# Reading a Nanobody Interface on YaeO: Worked Questions

The target is YaeO from *Planctobacterium marinum*, a protein that inhibits Rho-dependent transcription termination. The sequence used may be one domain of it.

Target sequence: MLSCDLHDYLEIICMFHYEVSITLKNDTDIDGKALDVGLNAERQEVLTLESKSGIEAVLVEQIKLIEVLTPGARFKQVSLV

The site is built mostly from helix residues: acidic D5, D8 and E11 beside greasy or aromatic Y9, I12, M15 and F16. The strand residues L35, D36 and V37 and the loop residues H17, R74 and F75 border it. A binder here must satisfy negative charge and cover greasy surface at once.

The binder is a nanobody, which reaches the target through three loops, CDR1, CDR2 and CDR3. Numbering runs sequentially along each chain.

Starting binder: QVQLVESGGGLVQPGGSLRLSCAASGFGDSLLIMYWVRQAPGKGPEWLSHMAVEGGYTKYTDSVKGRFTISRDNAKNTLYLQMNSLKPDDTAVYYCVALVFDGNLKKYWGQGTQVTVSS

This is the structural model for those sequences.
């Protein structure tokens, strides 16, 4: 379960539609514009992005690091581990 | 000194409308998201709606979607909640909440404004 502070960081990233680079725990990267954070049908926290491939859903529990690429953003990264 | 002041509450008949206001001051560039939260007697807090202070992006809980509209006047630094088709179940204290980042995340709560929907 996400901490309150961590969920708030994700909400900011999504509400401001920040451009991000997400590093997964398996060390692969997904880049895109953050759109929403919420629960899927299995009640797992999911981050939704608009990438070059279209709309992607990423399980938050699989994320290691989010880097914020948008210029002028109030923070540059969020570590989930 | 940061400050959130809610107003616009009162007594209204079922089916009526109210517009709540929340004047924010002292936050400068640190304010990111503003929320409306309500608490009815004997119940936990319900997070109704929120919006980013930039970009105009908004989010609503299902129970108010279509009836309530969140908006903001950037020049006045004031958040609004337009409440239509009010029901007795909407009776609660309504709070304005600000999410702030100045190196750390913080939330600030207003004192609340009472809304009573009753015949």
């Amino acid at each position: 379960m996400l901490s309150c502070d961590l969920h708030d960081y994700l909400e900011i990233i999504c509400m401001f539609h920040y451009e991000v680079s997400i590093t997964l725990k398996n060390d692969t990267d997904i880049d895109g514009k953050a759109l929403d954070v919420g629960l899927n049908a299995e009640r797992q926290e999911v981050l939704t992005l608009e990438s070059k491939s279209g709309i992607e859903a990423v399980l938050v529990e699989q994320i290691k690091l989010i880097e914020v690429l948008t210029p002028g953003a109030r923070f540059k990264q969020v570590s989930l581990v | 000194q940061v400050q959130l002041v809610e107003s616009g509450g009162g007594l209204v008949q079922p089916g009526g409308s109210l517009r709540l206001s929340c004047a924010a001051s002292g936050f400068g560039d640190s304010l990111l998201i503003m929320y409306w939260v309500r608490q009815a007697p004997g119940k936990g807090p319900e997070w109704l709606s929120h919006m980013a202070v930039e970009g105009g992006y908004t989010k609503y809980t299902d129970s108010v979607k279509g009836r309530f509209t969140i908006s903001r006047d950037n020049a006045k630094n004031t958040l609004y909640l337009q409440m239509n088709s009010l029901k007795p179940d909407d009776t609660a204290v309504y709070y304005c909440v600000a999410l702030v980042f100045d190196g750390n995340l913080k939330k600030y709560w207003g004192q609340g404004t009472q809304v009573t929907v009753s015949s």

Every structure and every outcome below is computed, inferred by comparing modelled complexes, and none is measured; whether any design really binds is unknown. Each step changes the incumbent, the best design so far, and the result replaces it only if it ranks higher.

## CDR2 centre and CDR3 tip

Q: Step 1 makes two mutations, H to Y at position 50 and F to E at position 101. In the incumbent, H50 in CDR2 hydrogen-bonds to the target's E11 and rests against E11 and M15. F101 in CDR3 covers the target's Y9, R74 and F75. What follows?

A: The variant ranks far lower, and the incumbent stays. The model cannot place either new side chain reliably, so there are no new contacts to read. A likely factor is the negative charge that E101 brings to a patch containing Y9 and F75, though H50Y may share the blame.

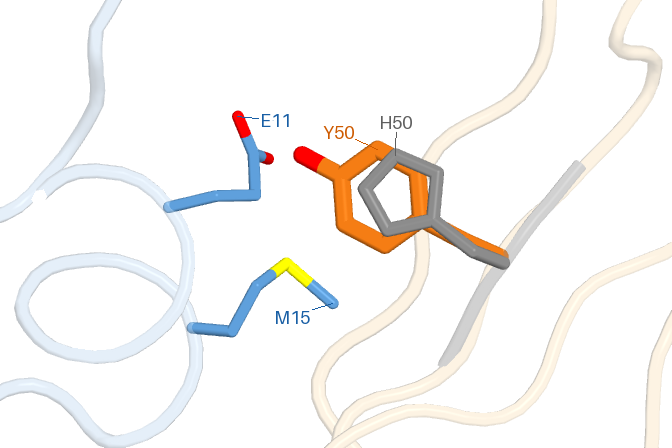
H to Y at position 50, laid onto the earlier design's pose: old side chain gray, new one orange, target residues E11 and M15 blue. In every panel, a dashed line is a polar contact in that particular model; only those that persist from model to model count as bonds in the text.

Q: Step 2 pairs D to Q at position 29 with F to Q at position 101. The backbone of D29, in CDR1, hydrogen-bonds to the target's R74; F101 covers Y9, R74 and F75. How does the pair fare?

A: It is predicted to weaken binding severely, so the incumbent is kept. Neither glutamine settles into a trustworthy position. Q101 is polar where a greasy side chain sat, which probably suits Y9 and F75 poorly, but the two mutations cannot be separated.

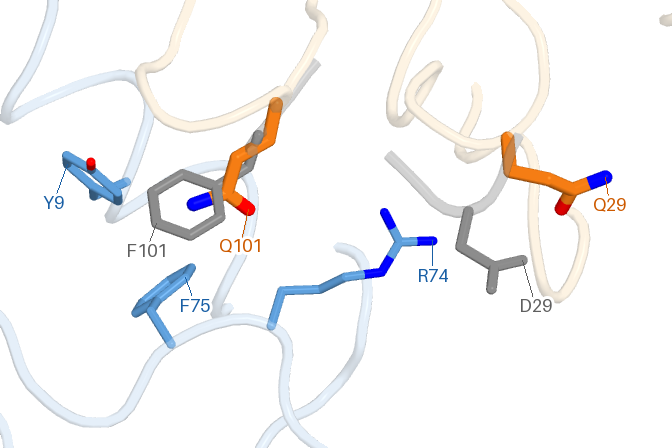
F to Q at position 101 and D to Q at position 29, with target residues Y9, R74 and F75.

Q: Step 3 changes V to L at position 53 and Y to H at position 57, both in CDR2. V53 only grazes the target's F16, while Y57 lies against M15 and H17. Does the swap help?

A: The variant ranks lower, and the incumbent is unchanged. H57 still lies against M15 and H17, while L53 keeps no lasting hold on the target. Losing one slight contact hardly explains the result, so the cause stays open.

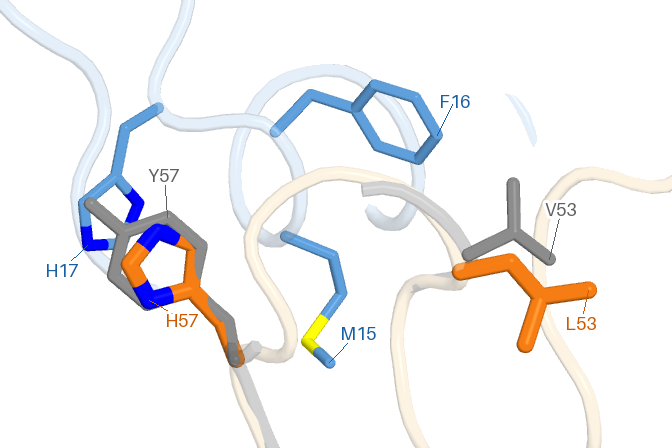
Y to H at position 57 and V to L at position 53, near target residues M15, F16 and H17.

## CDR1 over the I12 and F16 surface

Q: Step 4 makes S to A at position 30 and I to V at position 33, both in CDR1. S30 just brushes the target's R74. I33 sits against E11, I12 and M15. What does the trimming do?

A: Predicted binding weakens greatly, and the incumbent holds its place. A30 brushes R74 as before, but V33 reaches only M15. Nearby, H50 loses its hydrogen bond to E11, A52 its contact with M15 and E54 its contact with F16. Valine is smaller than isoleucine, which may leave this part of the interface underfilled.

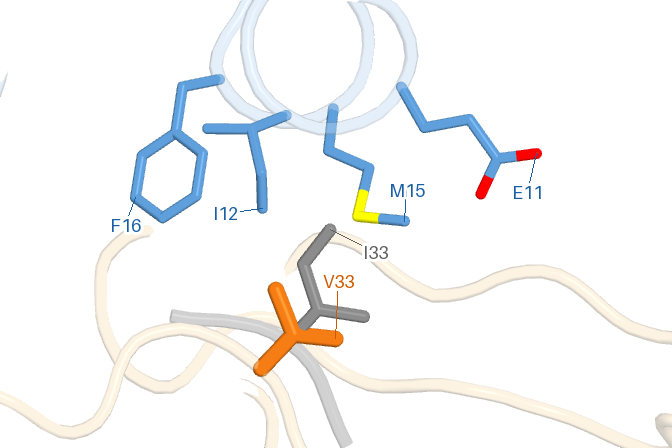
I to V at position 33, with target residues E11, I12, M15 and F16.

Q: Step 5 puts tyrosine in two leucine positions: L to Y at position 32 and L to Y at position 105. L32 in CDR1 covers the target's I12, F16 and R74; L105 in CDR3 covers D5, D8 and Y9. Can the site take both?

A: Far lower is where this variant ranks, and the incumbent remains. Neither tyrosine gets a dependable position in the model. Tyrosine is bulkier and more polar than leucine, so a poor fit at one or both places is a reasonable inference.

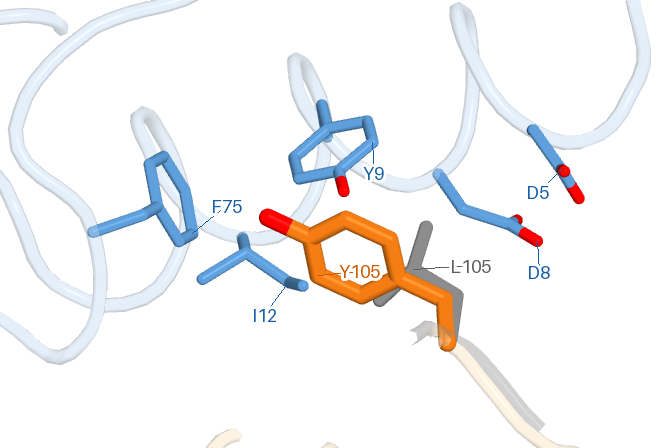
L to Y at position 105, laid onto the earlier design's pose, with target residues D5, D8, Y9, I12 and F75.

Q: Step 6 combines S to G at position 30 with L to I at position 31. Both old residues touch the target only lightly, at R74. Does such a small change register?

A: It does: the variant ranks lower and is set aside. G30 and I31 still touch R74 lightly. Further off, L105 gives up D5 and gains I12. These contacts do not account for the drop.

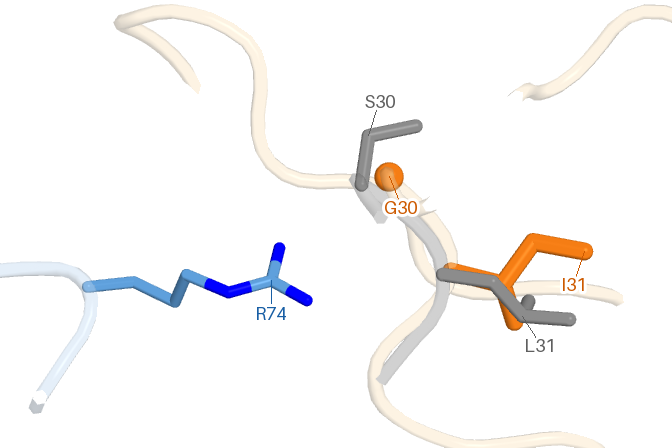
S to G at position 30 and L to I at position 31, beside target residue R74.

## Charged contacts and the CDR3 loop

Q: Step 7 makes K to E at position 59 and L to R at position 105. K59 in CDR2 forms salt bridges with the target's E11 and D36, and its side chain hydrogen-bonds to the backbone of V37. L105 covers D5, D8 and Y9. What happens?

A: The pair is predicted to weaken binding by a large margin, leaving the incumbent in place. Neither new side chain is modelled with confidence. Glutamate at 59 would set negative charge against the acidic E11 and D36, a likely source of repulsion; the share owed to R105 is unknown.

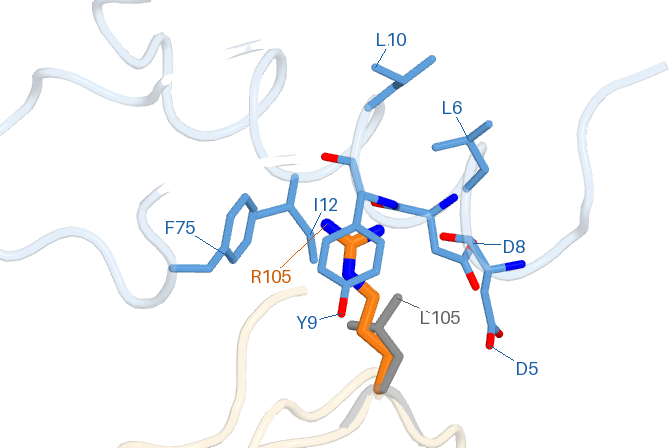
L to R at position 105, laid onto the earlier design's pose, with target residues D5, L6, D8, Y9, L10, I12 and F75.

Q: Step 8 changes L to F at position 31 and F to M at position 101. L31 skims the target's R74, and F101 covers Y9, R74 and F75. Is this a fair exchange?

A: The variant ranks lower, so the incumbent continues. The backbone of F31 now hydrogen-bonds to R74, while M101 keeps Y9 and F75 but lets go of R74. L105 swaps D5 for I12. With contacts both won and lost, the map does not say why the balance falls this way.

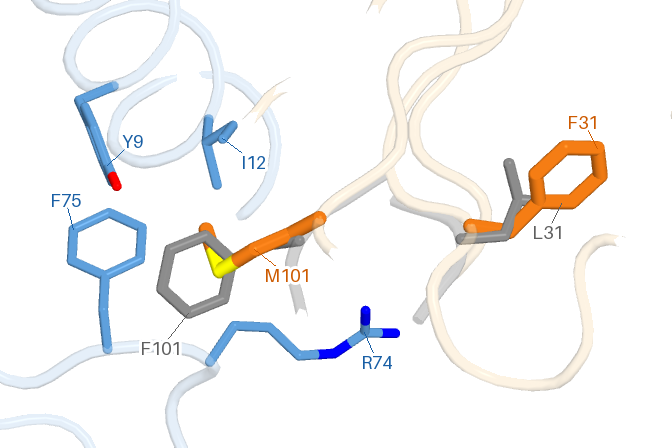
F to M at position 101 and L to F at position 31, with target residues Y9, I12, R74 and F75.

Q: Step 9 makes F to I at position 101 and K to F at position 107, both in CDR3. F101 covers the target's Y9, R74 and F75; K107 forms a salt bridge with D8. What is the effect?

A: A steep predicted loss of binding, and the incumbent survives. The model is unsure where both new side chains go. Phenylalanine has no charge to offer D8, which may explain part of the fall, but I101 could contribute too.

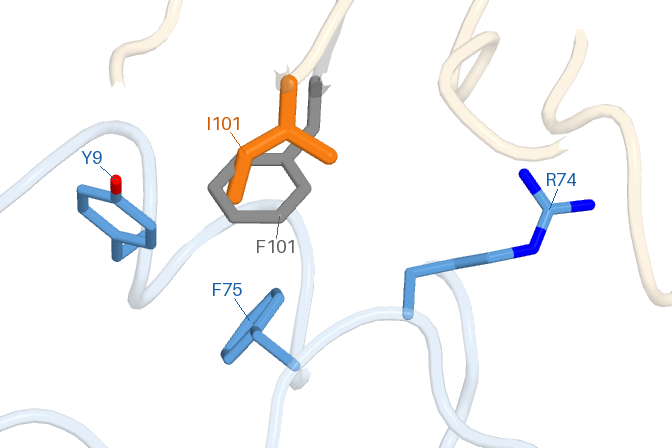
F to I at position 101, with target residues Y9, R74 and F75.

## Position 57 and its neighbours

Q: Step 10 joins Y to R at position 57 and F to L at position 101. Y57 lies against the target's M15 and H17, and F101 against Y9, R74 and F75. How does the pair rank?

A: It ranks higher and becomes the incumbent, so R57 and L101 are carried forward. R57 keeps M15 and H17 and adds a hydrogen bond to H17; L101 stays on R74 and F75 but leaves Y9. Arginine's long, polar side chain plausibly helps at 57, though the pair does not show which mutation matters more.

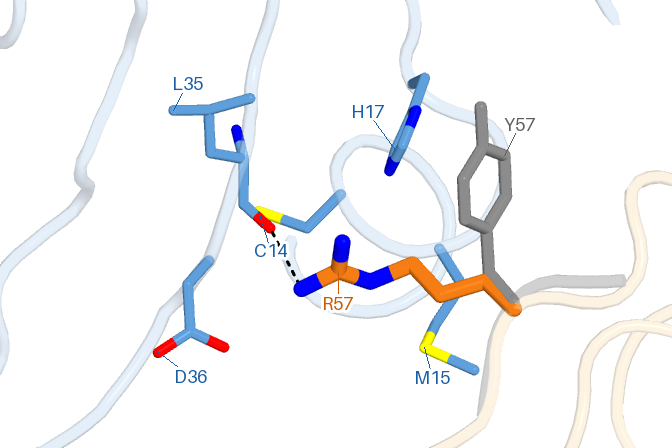
Y to R at position 57, with target residues C14, M15, H17, L35 and D36.

Q: Step 11 tries R to N at position 57 and L to M at position 105. R57 touches M15 and H17 and hydrogen-bonds to H17; L105 covers D5, D8 and Y9. Does this change the picture?

A: Hardly: the variant ranks level with the incumbent, which is retained. N57 keeps both neighbours but hydrogen-bonds to the backbone of M15 instead of to H17. M105 holds all its old contacts and adds I12. Methionine, greasy like leucine, seems a reasonable stand-in here.

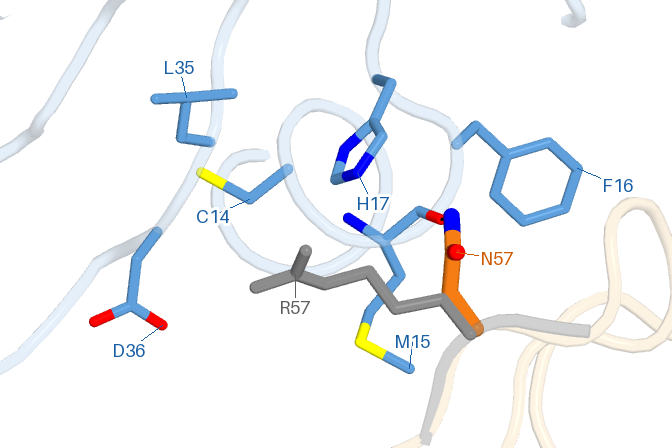
R to N at position 57, with target residues C14, M15, F16, H17, L35 and D36.

Q: Step 12 makes L to K at position 31 and M to L at position 51. L31 barely meets the target's R74, and M51 in CDR2 barely meets M15. Do such light contacts matter?

A: The variant ranks far lower, and the incumbent stays. Neither replacement has a reliable modelled position. K31 brings positive charge near the already positive R74, so repulsion is one possible reason; M51L remains a second suspect.

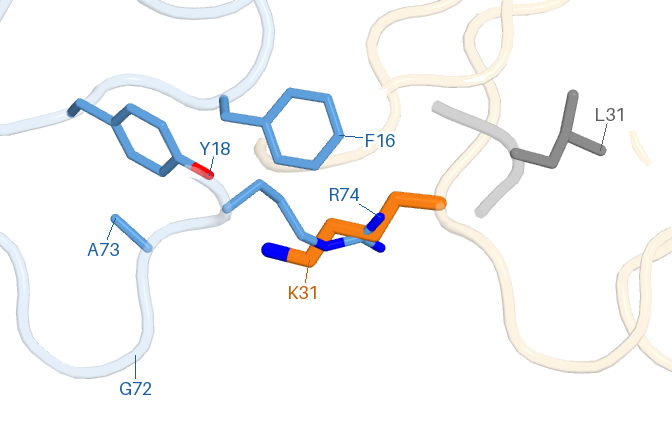
L to K at position 31, laid onto the earlier design's pose, with target residues F16, Y18, G72, A73 and R74.

Q: Step 13 pairs M to F at position 51 with R to Q at position 57. M51 touches M15 faintly; R57 lies against M15 and H17 and hydrogen-bonds to H17. What is the result?

A: Binding is predicted to weaken, and the incumbent is kept. F51 touches M15 as faintly as before, and Q57 only skims M15 and H17. K59 gains M15 but loses its salt bridge with E11. Losing that charge pairing may well be part of the cost.

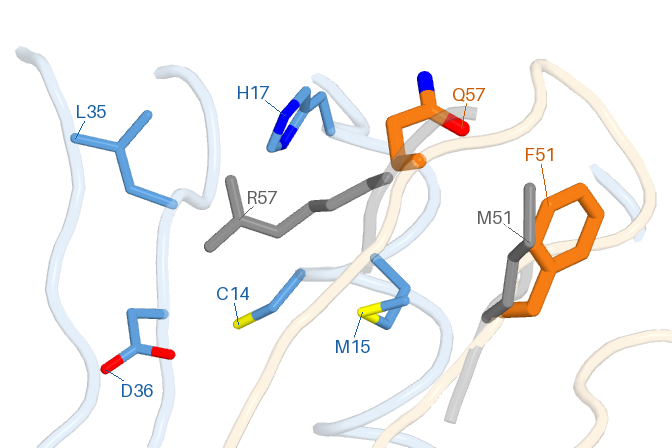
R to Q at position 57 and M to F at position 51, with target residues C14, M15, H17, L35 and D36.

## Around E11 and R74

Q: Step 14 makes Y to H at position 35 and E to Y at position 54. Y35 in CDR1 just reaches the target's D8. E54 in CDR2 lies against F16 and, in this incumbent, forms a salt bridge with R74. What changes?

A: The variant ranks lower and is dropped. H35 still just reaches D8. Y54 covers M15 and F16 and hydrogen-bonds to R74, and R57 gains a salt bridge with D36. Against that, I33 loses I12, H50 loses M15 and A52 loses F16. Neutral tyrosine cannot replace the charge pairing with R74, one likely cost among several.

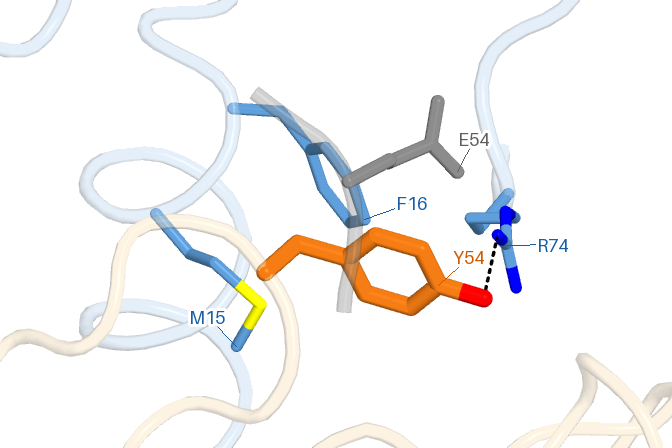
E to Y at position 54, with target residues M15, F16 and R74.

Q: Step 15 combines S to Y at position 30 with H to A at position 50. S30 brushes the target's R74. H50 hydrogen-bonds to E11 and rests against E11 and M15. Can the design spare that histidine?

A: It ranks higher, so Y30 and A50 join the incumbent. Y30 brushes R74 no more firmly than serine did, and A50 only grazes M15. Meanwhile Y35 moves onto E11. The small alanine may make room for that, but S30Y could also contribute.

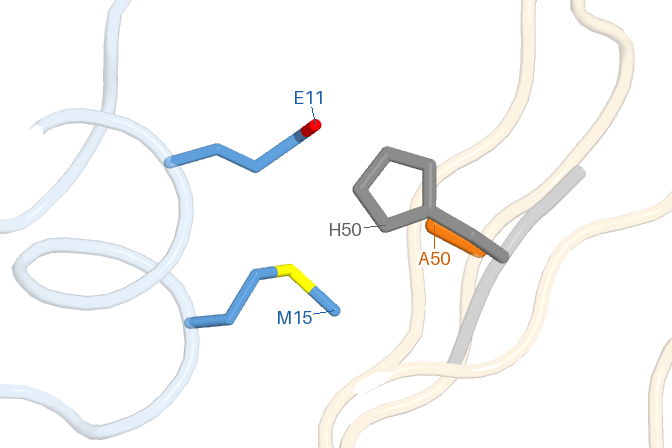
H to A at position 50, with target residues E11 and M15.

Q: Step 16 makes L to F at position 31 and L to F at position 32. L31 lightly touches R74, while L32 covers I12, F16 and R74. Does more aromatic surface pay?

A: Predicted binding falls sharply, and the incumbent stands. Both phenylalanines keep the contacts of the leucines they replace. K59 gains M15, and L101 loses Y9. These shifts look too small to explain so large a drop; the extra bulk in CDR1 may be poorly accommodated.

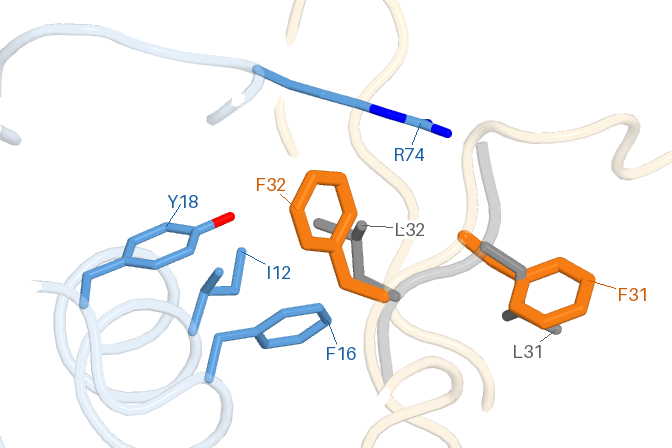
L to F at positions 32 and 31, with target residues I12, F16, Y18 and R74.

Q: Step 17 changes Y to F at position 35 and L to M at position 99. Y35 now hydrogen-bonds to E11 and lies against it; L99 in CDR3 covers D8 and I12. What does the pair do?

A: The variant ranks lower, and the incumbent remains. M99 keeps both of its contacts, but F35 has no lasting contact with the target. Phenylalanine lacks the hydroxyl of tyrosine, so losing the polar link to E11 is the likelier cause.

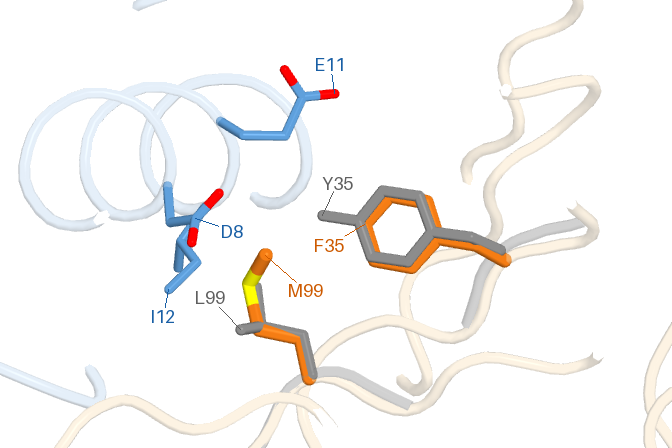
L to M at position 99 and Y to F at position 35, with target residues D8, E11 and I12.

Q: Step 18 repeats the mutations of step 13, M to F at position 51 and R to Q at position 57, now with Y30 and A50 present. M51 grazes M15. R57 touches M15 and H17, hydrogen-bonds to H17 and also to the backbone of L35. Is the answer the same?

A: No, this time the variant ranks about equal to the incumbent, which is kept. Q57 holds M15, H17 and the hydrogen bond to H17, losing only the one to L35. K59 gains M15 without giving up E11. Keeping these polar contacts probably explains the milder result.

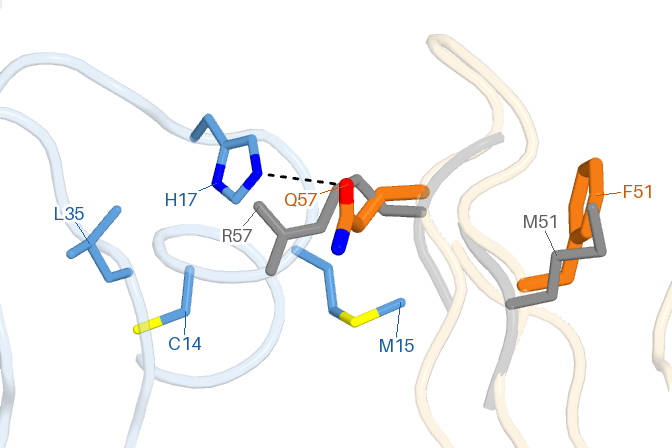
R to Q at position 57 and M to F at position 51, with target residues C14, M15, H17 and L35.

## The whole interface

The best design overall is the one from step 15. It differs from the start by S30Y, H50A, Y57R and F101L and ranks higher than the start, with moderate confidence in its modelled interface.

Final binder: QVQLVESGGGLVQPGGSLRLSCAASGFGDYLLIMYWVRQAPGKGPEWLSAMAVEGGRTKYTDSVKGRFTISRDNAKNTLYLQMNSLKPDDTAVYYCVALVLDGNLKKYWGQGTQVTVSS

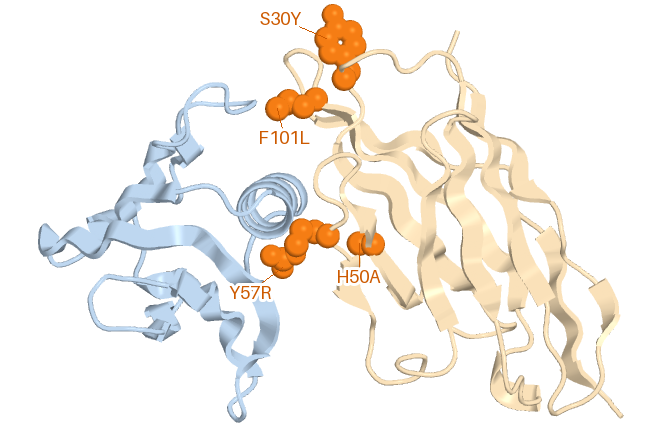
The whole final complex, target pale blue and binder pale orange, with side chains that differ from the start as orange spheres.

## What this target wants from a binder

The predictions favor positive charge facing the target's acids: K59 toward E11 and D36, and K107 toward D8. Glutamate at 59 and phenylalanine at 107 each appear in variants that rank far lower, though never alone. E54 offers the opposite charge to R74, and Y35 gives E11 a polar partner.

Between these charges, the predictions favor greasy side chains of the right size. I33 covers E11, I12 and M15, and L32 covers I12, F16 and R74; valine at 33 and aromatic residues at 32 both appear in large losses. Position 105 suits leucine, with methionine about as good in its one trial, whereas tyrosine and arginine accompany steep drops. At 101, leucine is part of an improvement and glutamate and glutamine of large losses, but greasiness alone is not enough, since the isoleucine and methionine variants also rank lower.

Position 57 favors a polar side chain that can reach M15 and H17. Arginine is the best seen, asparagine and glutamine can match it, and the outcome for glutamine depends on the surrounding design. Alanine at 50 is acceptable when Y35 takes over E11. Leucine at 31 is best left alone, as every replacement tried ranks lower, always with a second mutation alongside. Because all the mutations come in pairs, these are leanings to test, not settled rules.